# Mutating a nanobody against IscA

The target is the Fe-S cluster assembly iron-binding protein IscA from Hamadaea.

Target sequence: MLAVTERAADAIRALTDAPQIPDGSGLRISSGEGAGTLQLSLVAAPADGDQILSSGDALLFLDSDATLLLDEKMIDATMTDGGEIQFVLADQELDR

Starting nanobody, numbered sequentially along the chain: EVQLVESGGGLVQAGGSLRLSCVASGITKPPSLMAWYRQPPGNERDWVATIFGRIIGYADSVKGRFTVSRDNAKNTLYLQMNSLEPEDTATYYCWDSRYKIWGQGTLVTVSS

This is the structural model for those sequences.
Amino acid sequence: MLAVTERAADAIRALTDAPQIPDGSGLRISSGEGAGTLQLSLVAAPADGDQILSSGDALLFLDSDATLLLDEKMIDATMTDGGEIQFVLADQELDR
Amino acid sequence: EVQLVESGGGLVQAGGSLRLSCVASGITKPPSLMAWYRQPPGNERDWVATIFGRIIGYADSVKGRFTVSRDNAKNTLYLQMNSLEPEDTATYYCWDSRYKIWGQGTLVTVSS
């Protein structure tokens, strides 16, 4: 299961804190154009069959490909000095 | 002072296309989350599209027909609107999350 850090949850909340954005909006991770690639989007609701993850009121949706690829991964976010948000994925180190 | 100015609206036939621009002036910080909204005549302002870095979102009613994009060098937000329908008639506004400000809007009228 994908782990969500508090920084990532805060970032998701920031994306959905716009005026009149639909309730239940969240960050969706889905398969991208190439094999093994993923894309991030802001969506108003999960698609049928998505895995739904929550951290407080922050919502994250994974399609079936993302669910498999992100098992035992972590999503984090960093913020630049100007307030730009970047989401990053991390693995466990092999030398554990 | 930060200001947002929309342009590109006008009258267009159903099935047609328009490209809206929103020029931000007075910006001294890196790009923030920006969005397009629309207000149909006599109705509330509705969310249309959001862009922040590589993250983009669309309202279901416009997905597949509208494309939001951004030129950070020009501080300009774009909305490419294709396959326009009369229901798309509205005043379109851009919004900036950092400054919590709106533009004055640009009117789009789609005739049948």
């Amino acid at each position: 299961m994908l782990a969500v850090t508090e920084r990532a949850a805060d970032a998701i909340r920031a994306l959905t804190d716009a005026p009149q954005i639909p309730d239940g909006s969240g960050l969706r991770i889905s398969s991208g154009e190439g094999a093994g690639t993923l894309q991030l989007s802001l969506v108003a609701a999960p698609a049928d069959g998505d895995q739904i993850l929550s951290s407080g009121d922050a919502l994250l949706f994974l399609d079936s490909d993302a669910t498999l690829l992100l098992d035992e991964k972590m999503i984090d976010a960093t913020m630049t000095d100007g307030g730009e948000i970047q989401f990053v994925l991390a693995d466990q180190e092999l030398d554990r | 002072e930060v200001q947002l100015v929309e342009s590109g609206g006008g009258l267009v036939q159903a099935g047609g296309s328009l490209r809206l621009s929103c020029v931000a002036s007075g910006i001294t910080k890196p790009p923030s989350l920006m969005a397009w909204y629309r207000q149909p005549p006599g109705n509330e302002r509705d969310w249309v599209a959001t862009i922040f870095g590589r993250i983009i979102g669309y309202a279901d009613s416009v997905k597949g027909r509208f494309t939001v994009s951004r030129d950070n060098a020009k501080n300009t937000l774009y909305l490419q609107m294709n396959s326009l329908e009369p229901e798309d008639t509205a005043t379109y506004y851009c919004w900036d999350s950092r400054y919590k400000i709106w533009g004055q809007g640009t009117l789009v009228t789609v005739s049948s």

Every structure and every effect on binding described here is computed, not measured in a laboratory.

## Round 1: I55V and R98K

The binder's I55, in CDR2, packs against target residues L15, L27, S41 and F87, while its R98, in CDR3, hydrogen-bonds to the backbone of target G82. What should we expect from I55V and R98K together?

Predicted binding improves, and both mutations are carried forward. V55 keeps the old contacts and adds target L40 and L42, while K98 finds no lasting partner. Elsewhere, the binder's F52 trades target E84 for A11, and its N72 hydrogen-bonds to E84. The smaller valine may settle better into this hydrophobic patch, but neither mutation can be credited alone.

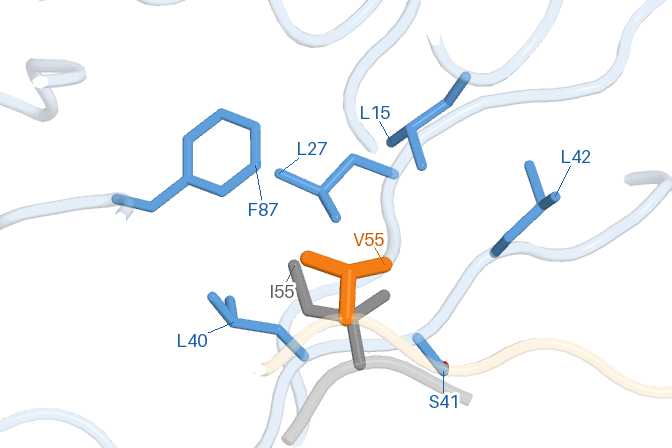
I55V among target L15, L27, L40, S41, L42 and F87, with the old side chain gray, the new one orange and target residues blue. These views use one predicted model apiece and draw its polar contacts as dashes; the text follows the consensus of the predictions, so the two can differ.

## Round 2: V55L

The binder's V55 now sits against target L15, L27, L40, S41, L42 and F87. Does V55L impair binding?

Yes, predicted binding falls sharply, and no reliable docked arrangement emerges. Valine and isoleucine both branch at the first side-chain carbon, whereas leucine branches farther out. The patch seems to care about shape as well as hydrophobicity.

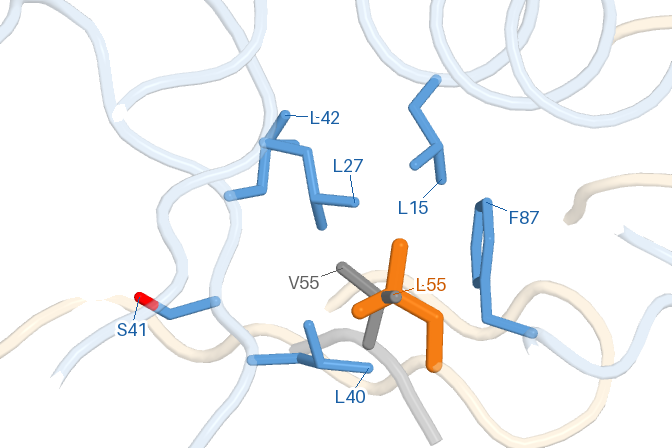
V55L with target L15, L27, L40, S41, L42 and F87.

## Round 3: V55H

V55H puts a polar ring in place of the binder valine that touches target L15, L27 and F87. Is binding lost?

Much of it is, according to the prediction. The nanobody docks differently, with H55 against target R7 and D10 and hydrogen-bonded to D10. Histidine is probably too bulky and polar for the original patch.

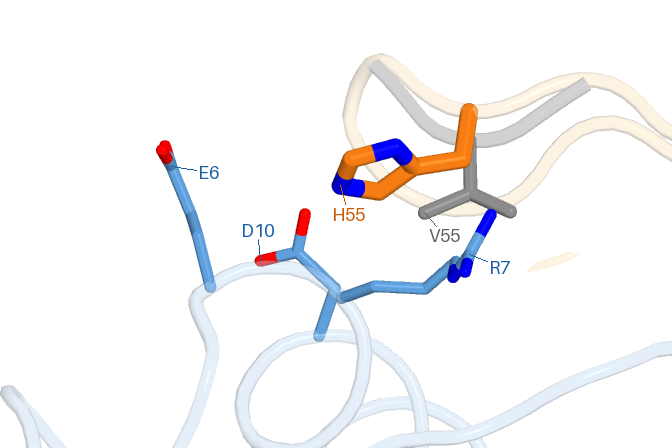
V55H near target E6, R7 and D10, with the old binder laid onto the new pose.

## Round 4: V55P

V55P swaps the same binder valine, nestled among the target's leucines and F87, for proline. Is this variant worse than the best design so far?

Yes, it is predicted to be far worse, and its placement on the target is uncertain. Proline is small and nonpolar, but its ring restricts the backbone. That could disturb the neighboring backbone hydrogen bond between binder I56 and target L42. V55 stays.

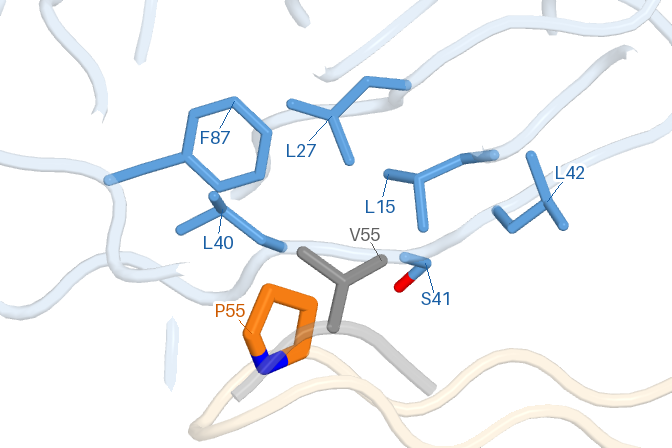
V55P with target L15, L27, L40, S41, L42 and F87.

## Round 5: I56H

The binder's I56, in CDR2, makes a backbone-to-backbone hydrogen bond with L42, on a target strand. Is binding worse or better with I56H?

Neither: predicted binding is about the same, and I56 stays. H56 makes the same bond, probably because this contact asks little of the side chain.

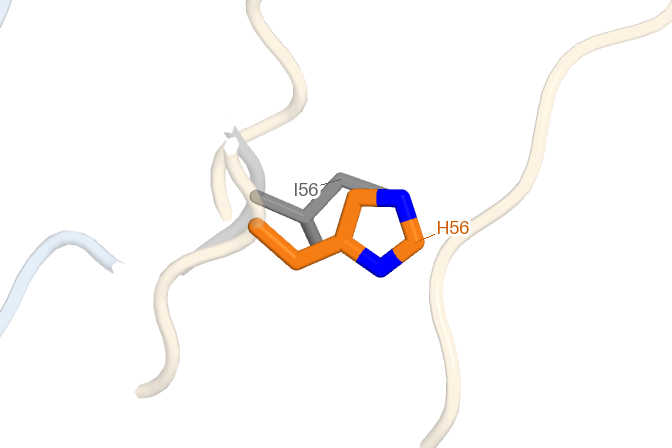
I56H, with no target residue close enough to be drawn.

## Round 6: F52W

The binder's F52, in CDR2, packs against A11 and L15 on a target helix and I85 on a strand. What will F52W do to engagement?

Engagement is predicted to strengthen, and W52 joins the best design so far. It keeps those contacts and adds target A14, although binder V55 loses touch with target L42. The larger ring system likely covers more of the nonpolar surface between helix and strand.

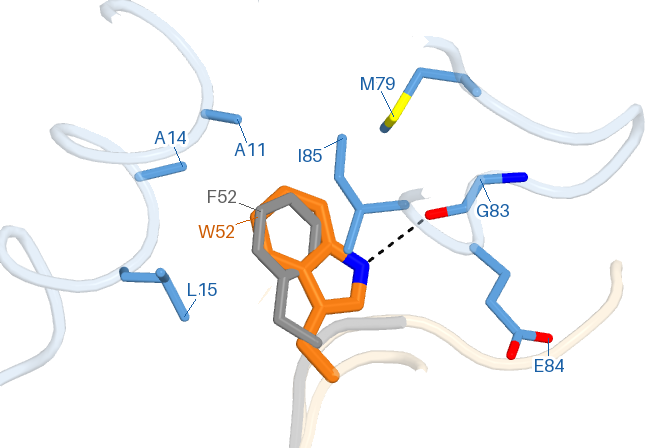
F52W with target A11, A14, L15, M79, G83, E84 and I85.

## Round 7: R54W and W95I

The binder's R54, in CDR2, only grazes target L38 and L40. Its W95, in CDR3, rests on A18 and P19 in a target loop. What is the expected outcome of R54W with W95I?

Predicted binding is severely impaired, with no dependable picture of the complex, and neither mutation is kept. Tryptophan might crowd position 54, or isoleucine might be a poor substitute for a flat ring against the target's proline. The two effects cannot be separated.

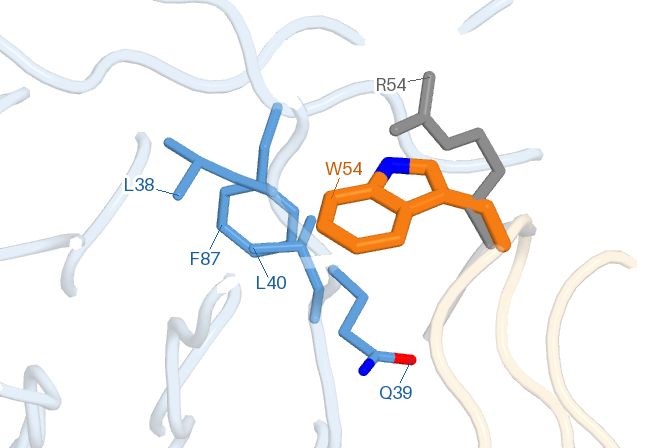
R54W near target L38, Q39, L40 and F87, with the variant laid onto the earlier design's pose.

## Round 8: I56L

The binder's I56 still holds target L42 through its backbone. Does I56L impair binding?

No, predicted binding is left intact, and the best design so far is unchanged. L56 keeps the hydrogen bond. Leucine is tolerated here, unlike at position 55, probably because this side chain does not pack against the target.

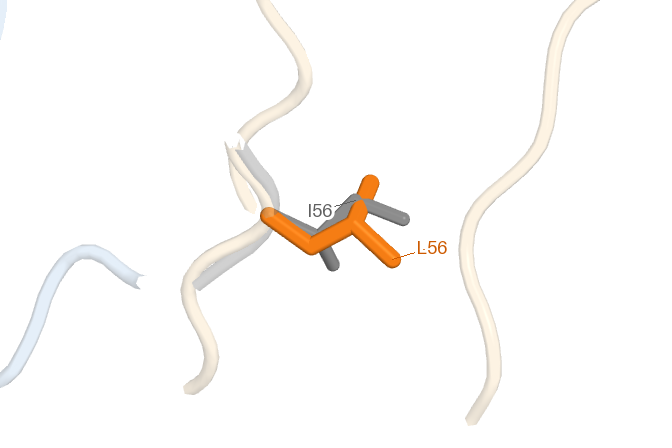
I56L, with no target residue near enough to appear.

## Round 9: L33A and I56V

The binder's L33, in CDR1, packs against target L15, and its I56 bonds to the backbone of target L42. Is binding lost with L33A and I56V?

Yes, predicted binding declines steeply, and the pair is dropped. V56 keeps the backbone bond, but A33 has no stable contact with the target, and binder W52 loses target A11. Shortening L33 plausibly leaves a gap beside the helix, though this round alone cannot assign the blame.

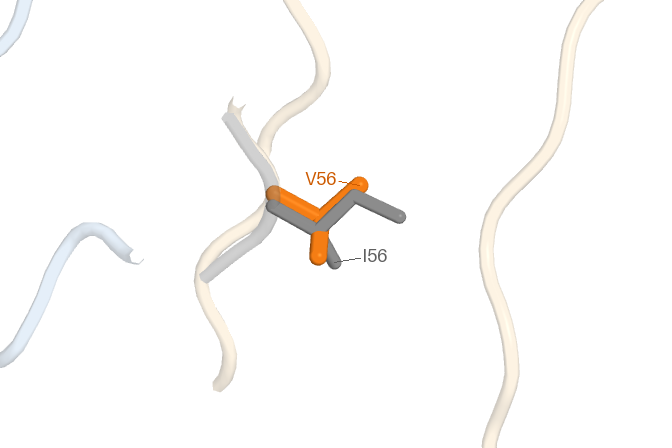
I56V, which has no target residue close enough to draw.

## Round 10: G57A

The binder's G57, in CDR2, just brushes target L42. Is the G57A variant worse than the best design so far?

Yes, it is predicted to be much worse, with no convincing bound position, so G57 stays. So faint a contact does not explain the drop. There may be no room for a methyl group, or the backbone may need glycine's flexibility.

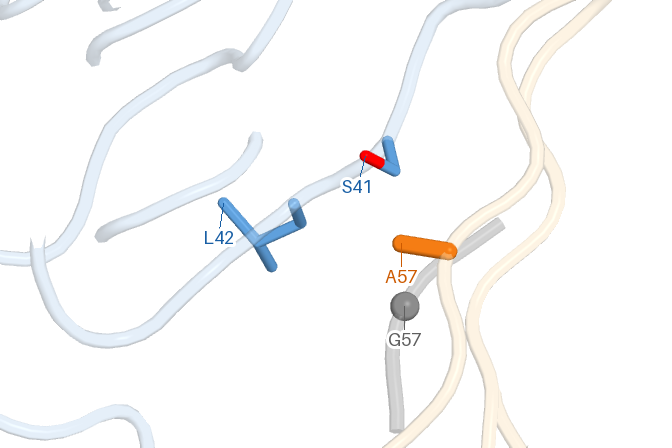
G57A beside target S41 and L42.

## Round 11: W52L

The binder's W52 spans target A11, A14, L15 and I85. Is binding worse or better with W52L?

Worse, by prediction, so tryptophan remains. L52 holds on to target L15 and I85 but misses both alanines. A smaller hydrophobic side chain apparently cannot cover as much of the helix.

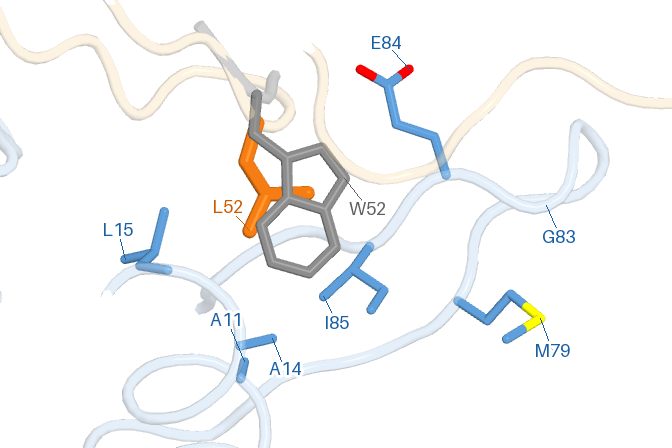
W52L with target A11, A14, L15, M79, G83, E84 and I85.

## Round 12: P30N

In the best design so far, the binder's P30, in CDR1, lies against G82 in a target loop. How will P30N affect engagement?

Little change is predicted, and P30 stays. N30 only skims target G82 and G83, while binder P31 comes to rest on G82. The neighbor may simply take over a modest contact.

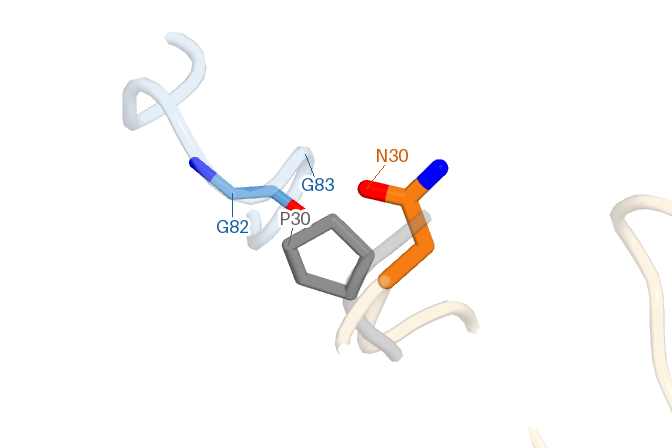
P30N next to target G82 and G83.

## Round 13: G53I

The binder's G53, in CDR2, makes only glancing contact with target E84 and I85. What should we expect from G53I?

Predicted binding is heavily impaired, and the nanobody has no well-defined placement. A bulky, branched side chain could collide with the target strand or distort the loop carrying binder W52 and V55. Glycine is retained.

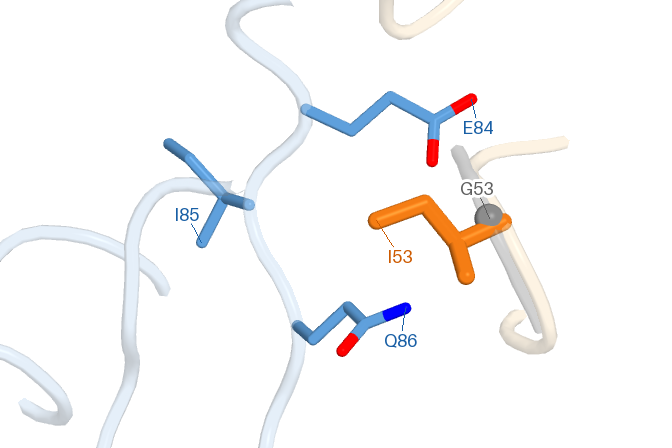
G53I near target E84, I85 and Q86.

## Round 14: P31G

The binder's P31, in CDR1, sits in light contact with target G82, G83 and E84. Does P31G impair binding?

No, it improves predicted binding and is carried forward. G31 forms a backbone-to-backbone hydrogen bond with target E84, binder S32 forms another with target G82, and binder K29 gains a salt bridge to target D81. Glycine offers flexibility and a backbone NH that proline lacks, which likely lets CDR1 line up along this stretch of the target.

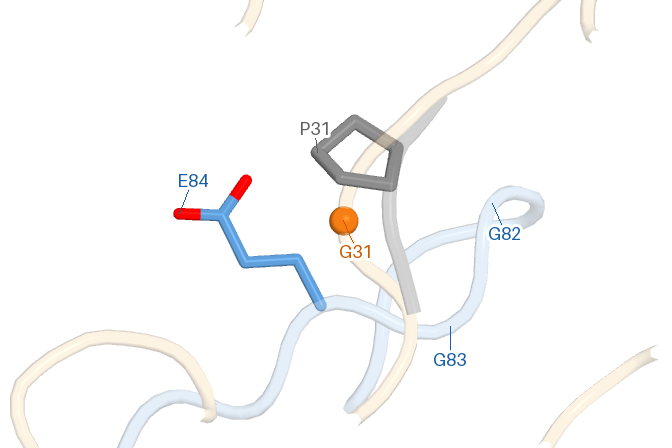
P31G with target G82, G83 and E84.

## Round 15: W52F

With G31 in place, the binder's W52 packs against target A11, A14, L15, M79 and I85 and hydrogen-bonds to the backbone of G83. Is binding lost with W52F?

Yes, predicted binding declines, and W52 stays. F52 touches only target A11, L15 and I85, and has no ring NH to donate to G83. CDR1 also rearranges: binder K29 trades its salt bridge for contact with target G82, and binder S32 moves its hydrogen bond from target G82 to G83. Tryptophan's size and its donor probably both help.

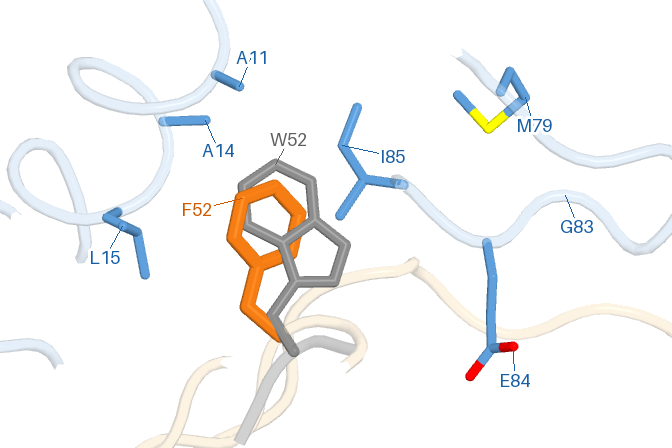
W52F with target A11, A14, L15, M79, G83, E84 and I85.

## Round 16: P30N

Now followed by a glycine, the binder's P30 is only in marginal contact with target G82. Is P30N worse than the best design so far in this setting?

No, it is predicted to be about equivalent, and P30 is kept. N30 is just as peripheral. Binder G31 gains a backbone hydrogen bond with target G82 while binder K29 loses its salt bridge to target D81, and these changes may offset each other.

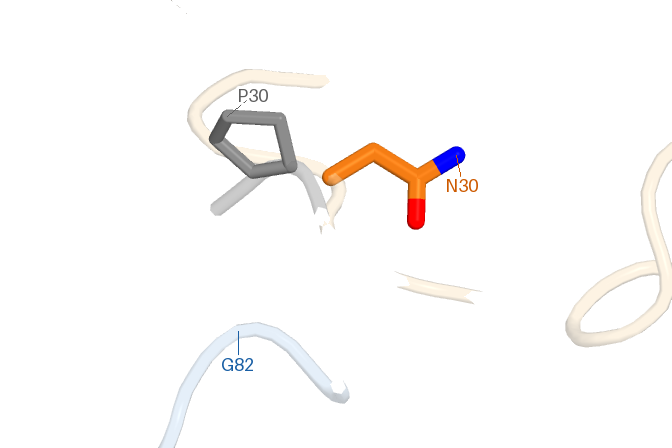
P30N beside target G82.

## Round 17: I56V

I56V now comes alone, at the binder residue whose backbone pairs with target L42. Is binding worse or better?

Neither: predicted binding is essentially unchanged, and I56 stays. V56 preserves the backbone bond. This points to L33A as the likely cause of the drop in round 9, although the binder has since gained G31.

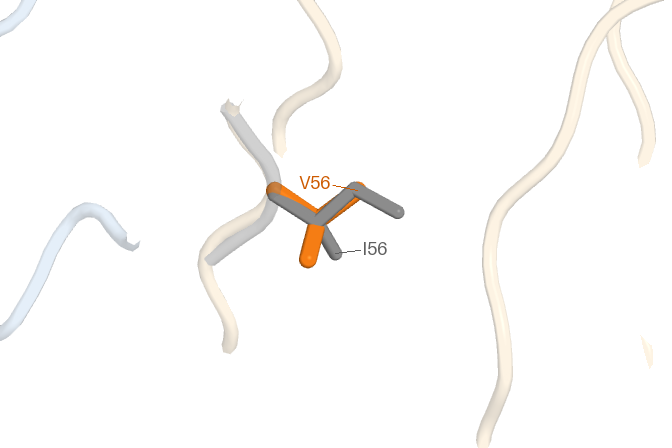
I56V, with no target residue near enough to show.

## The best design overall

The best design comes from round 14 and carries P31G, F52W, I55V and R98K. It is predicted to bind far better than the starting nanobody, with a confidently modelled interface.

Final sequence: EVQLVESGGGLVQAGGSLRLSCVASGITKPGSLMAWYRQPPGNERDWVATIWGRVIGYADSVKGRFTVSRDNAKNTLYLQMNSLEPEDTATYYCWDSKYKIWGQGTLVTVSS

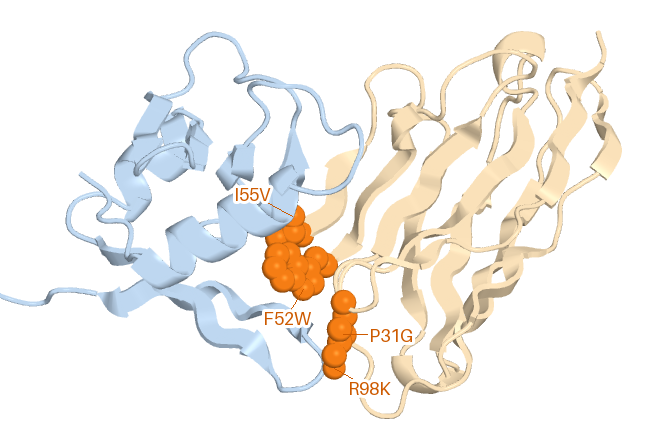
The whole final complex, with the target pale blue, the binder pale orange and the side chains that differ from the start as orange spheres.

## What IscA wants from a binder

The predictions favor well-fitted hydrophobic side chains around the target's L15. At binder position 52, tryptophan outperforms phenylalanine and leucine, spanning helix and strand and bonding to the backbone of target G83. Position 55 favors a compact, beta-branched residue such as valine, while leucine, histidine and proline are best avoided. Binder L33 also appears to need its bulk.

Backbone pairing is favored on either side. Glycine at binder position 31 lets CDR1 bond to target G82 and E84, with binder K29 reaching target D81. Binder position 56 pairs with target L42 whether it holds isoleucine, histidine, leucine or valine, and position 30 accepts proline or asparagine.

The binder's aromatic Y37, W47, W95 and W102 cover the target loop from A18 to P22 in the final model, though none was tested alone. Finally, the predictions favor keeping binder G53 and G57: both make little contact, yet the larger residue tried at each sharply weakens modelled binding.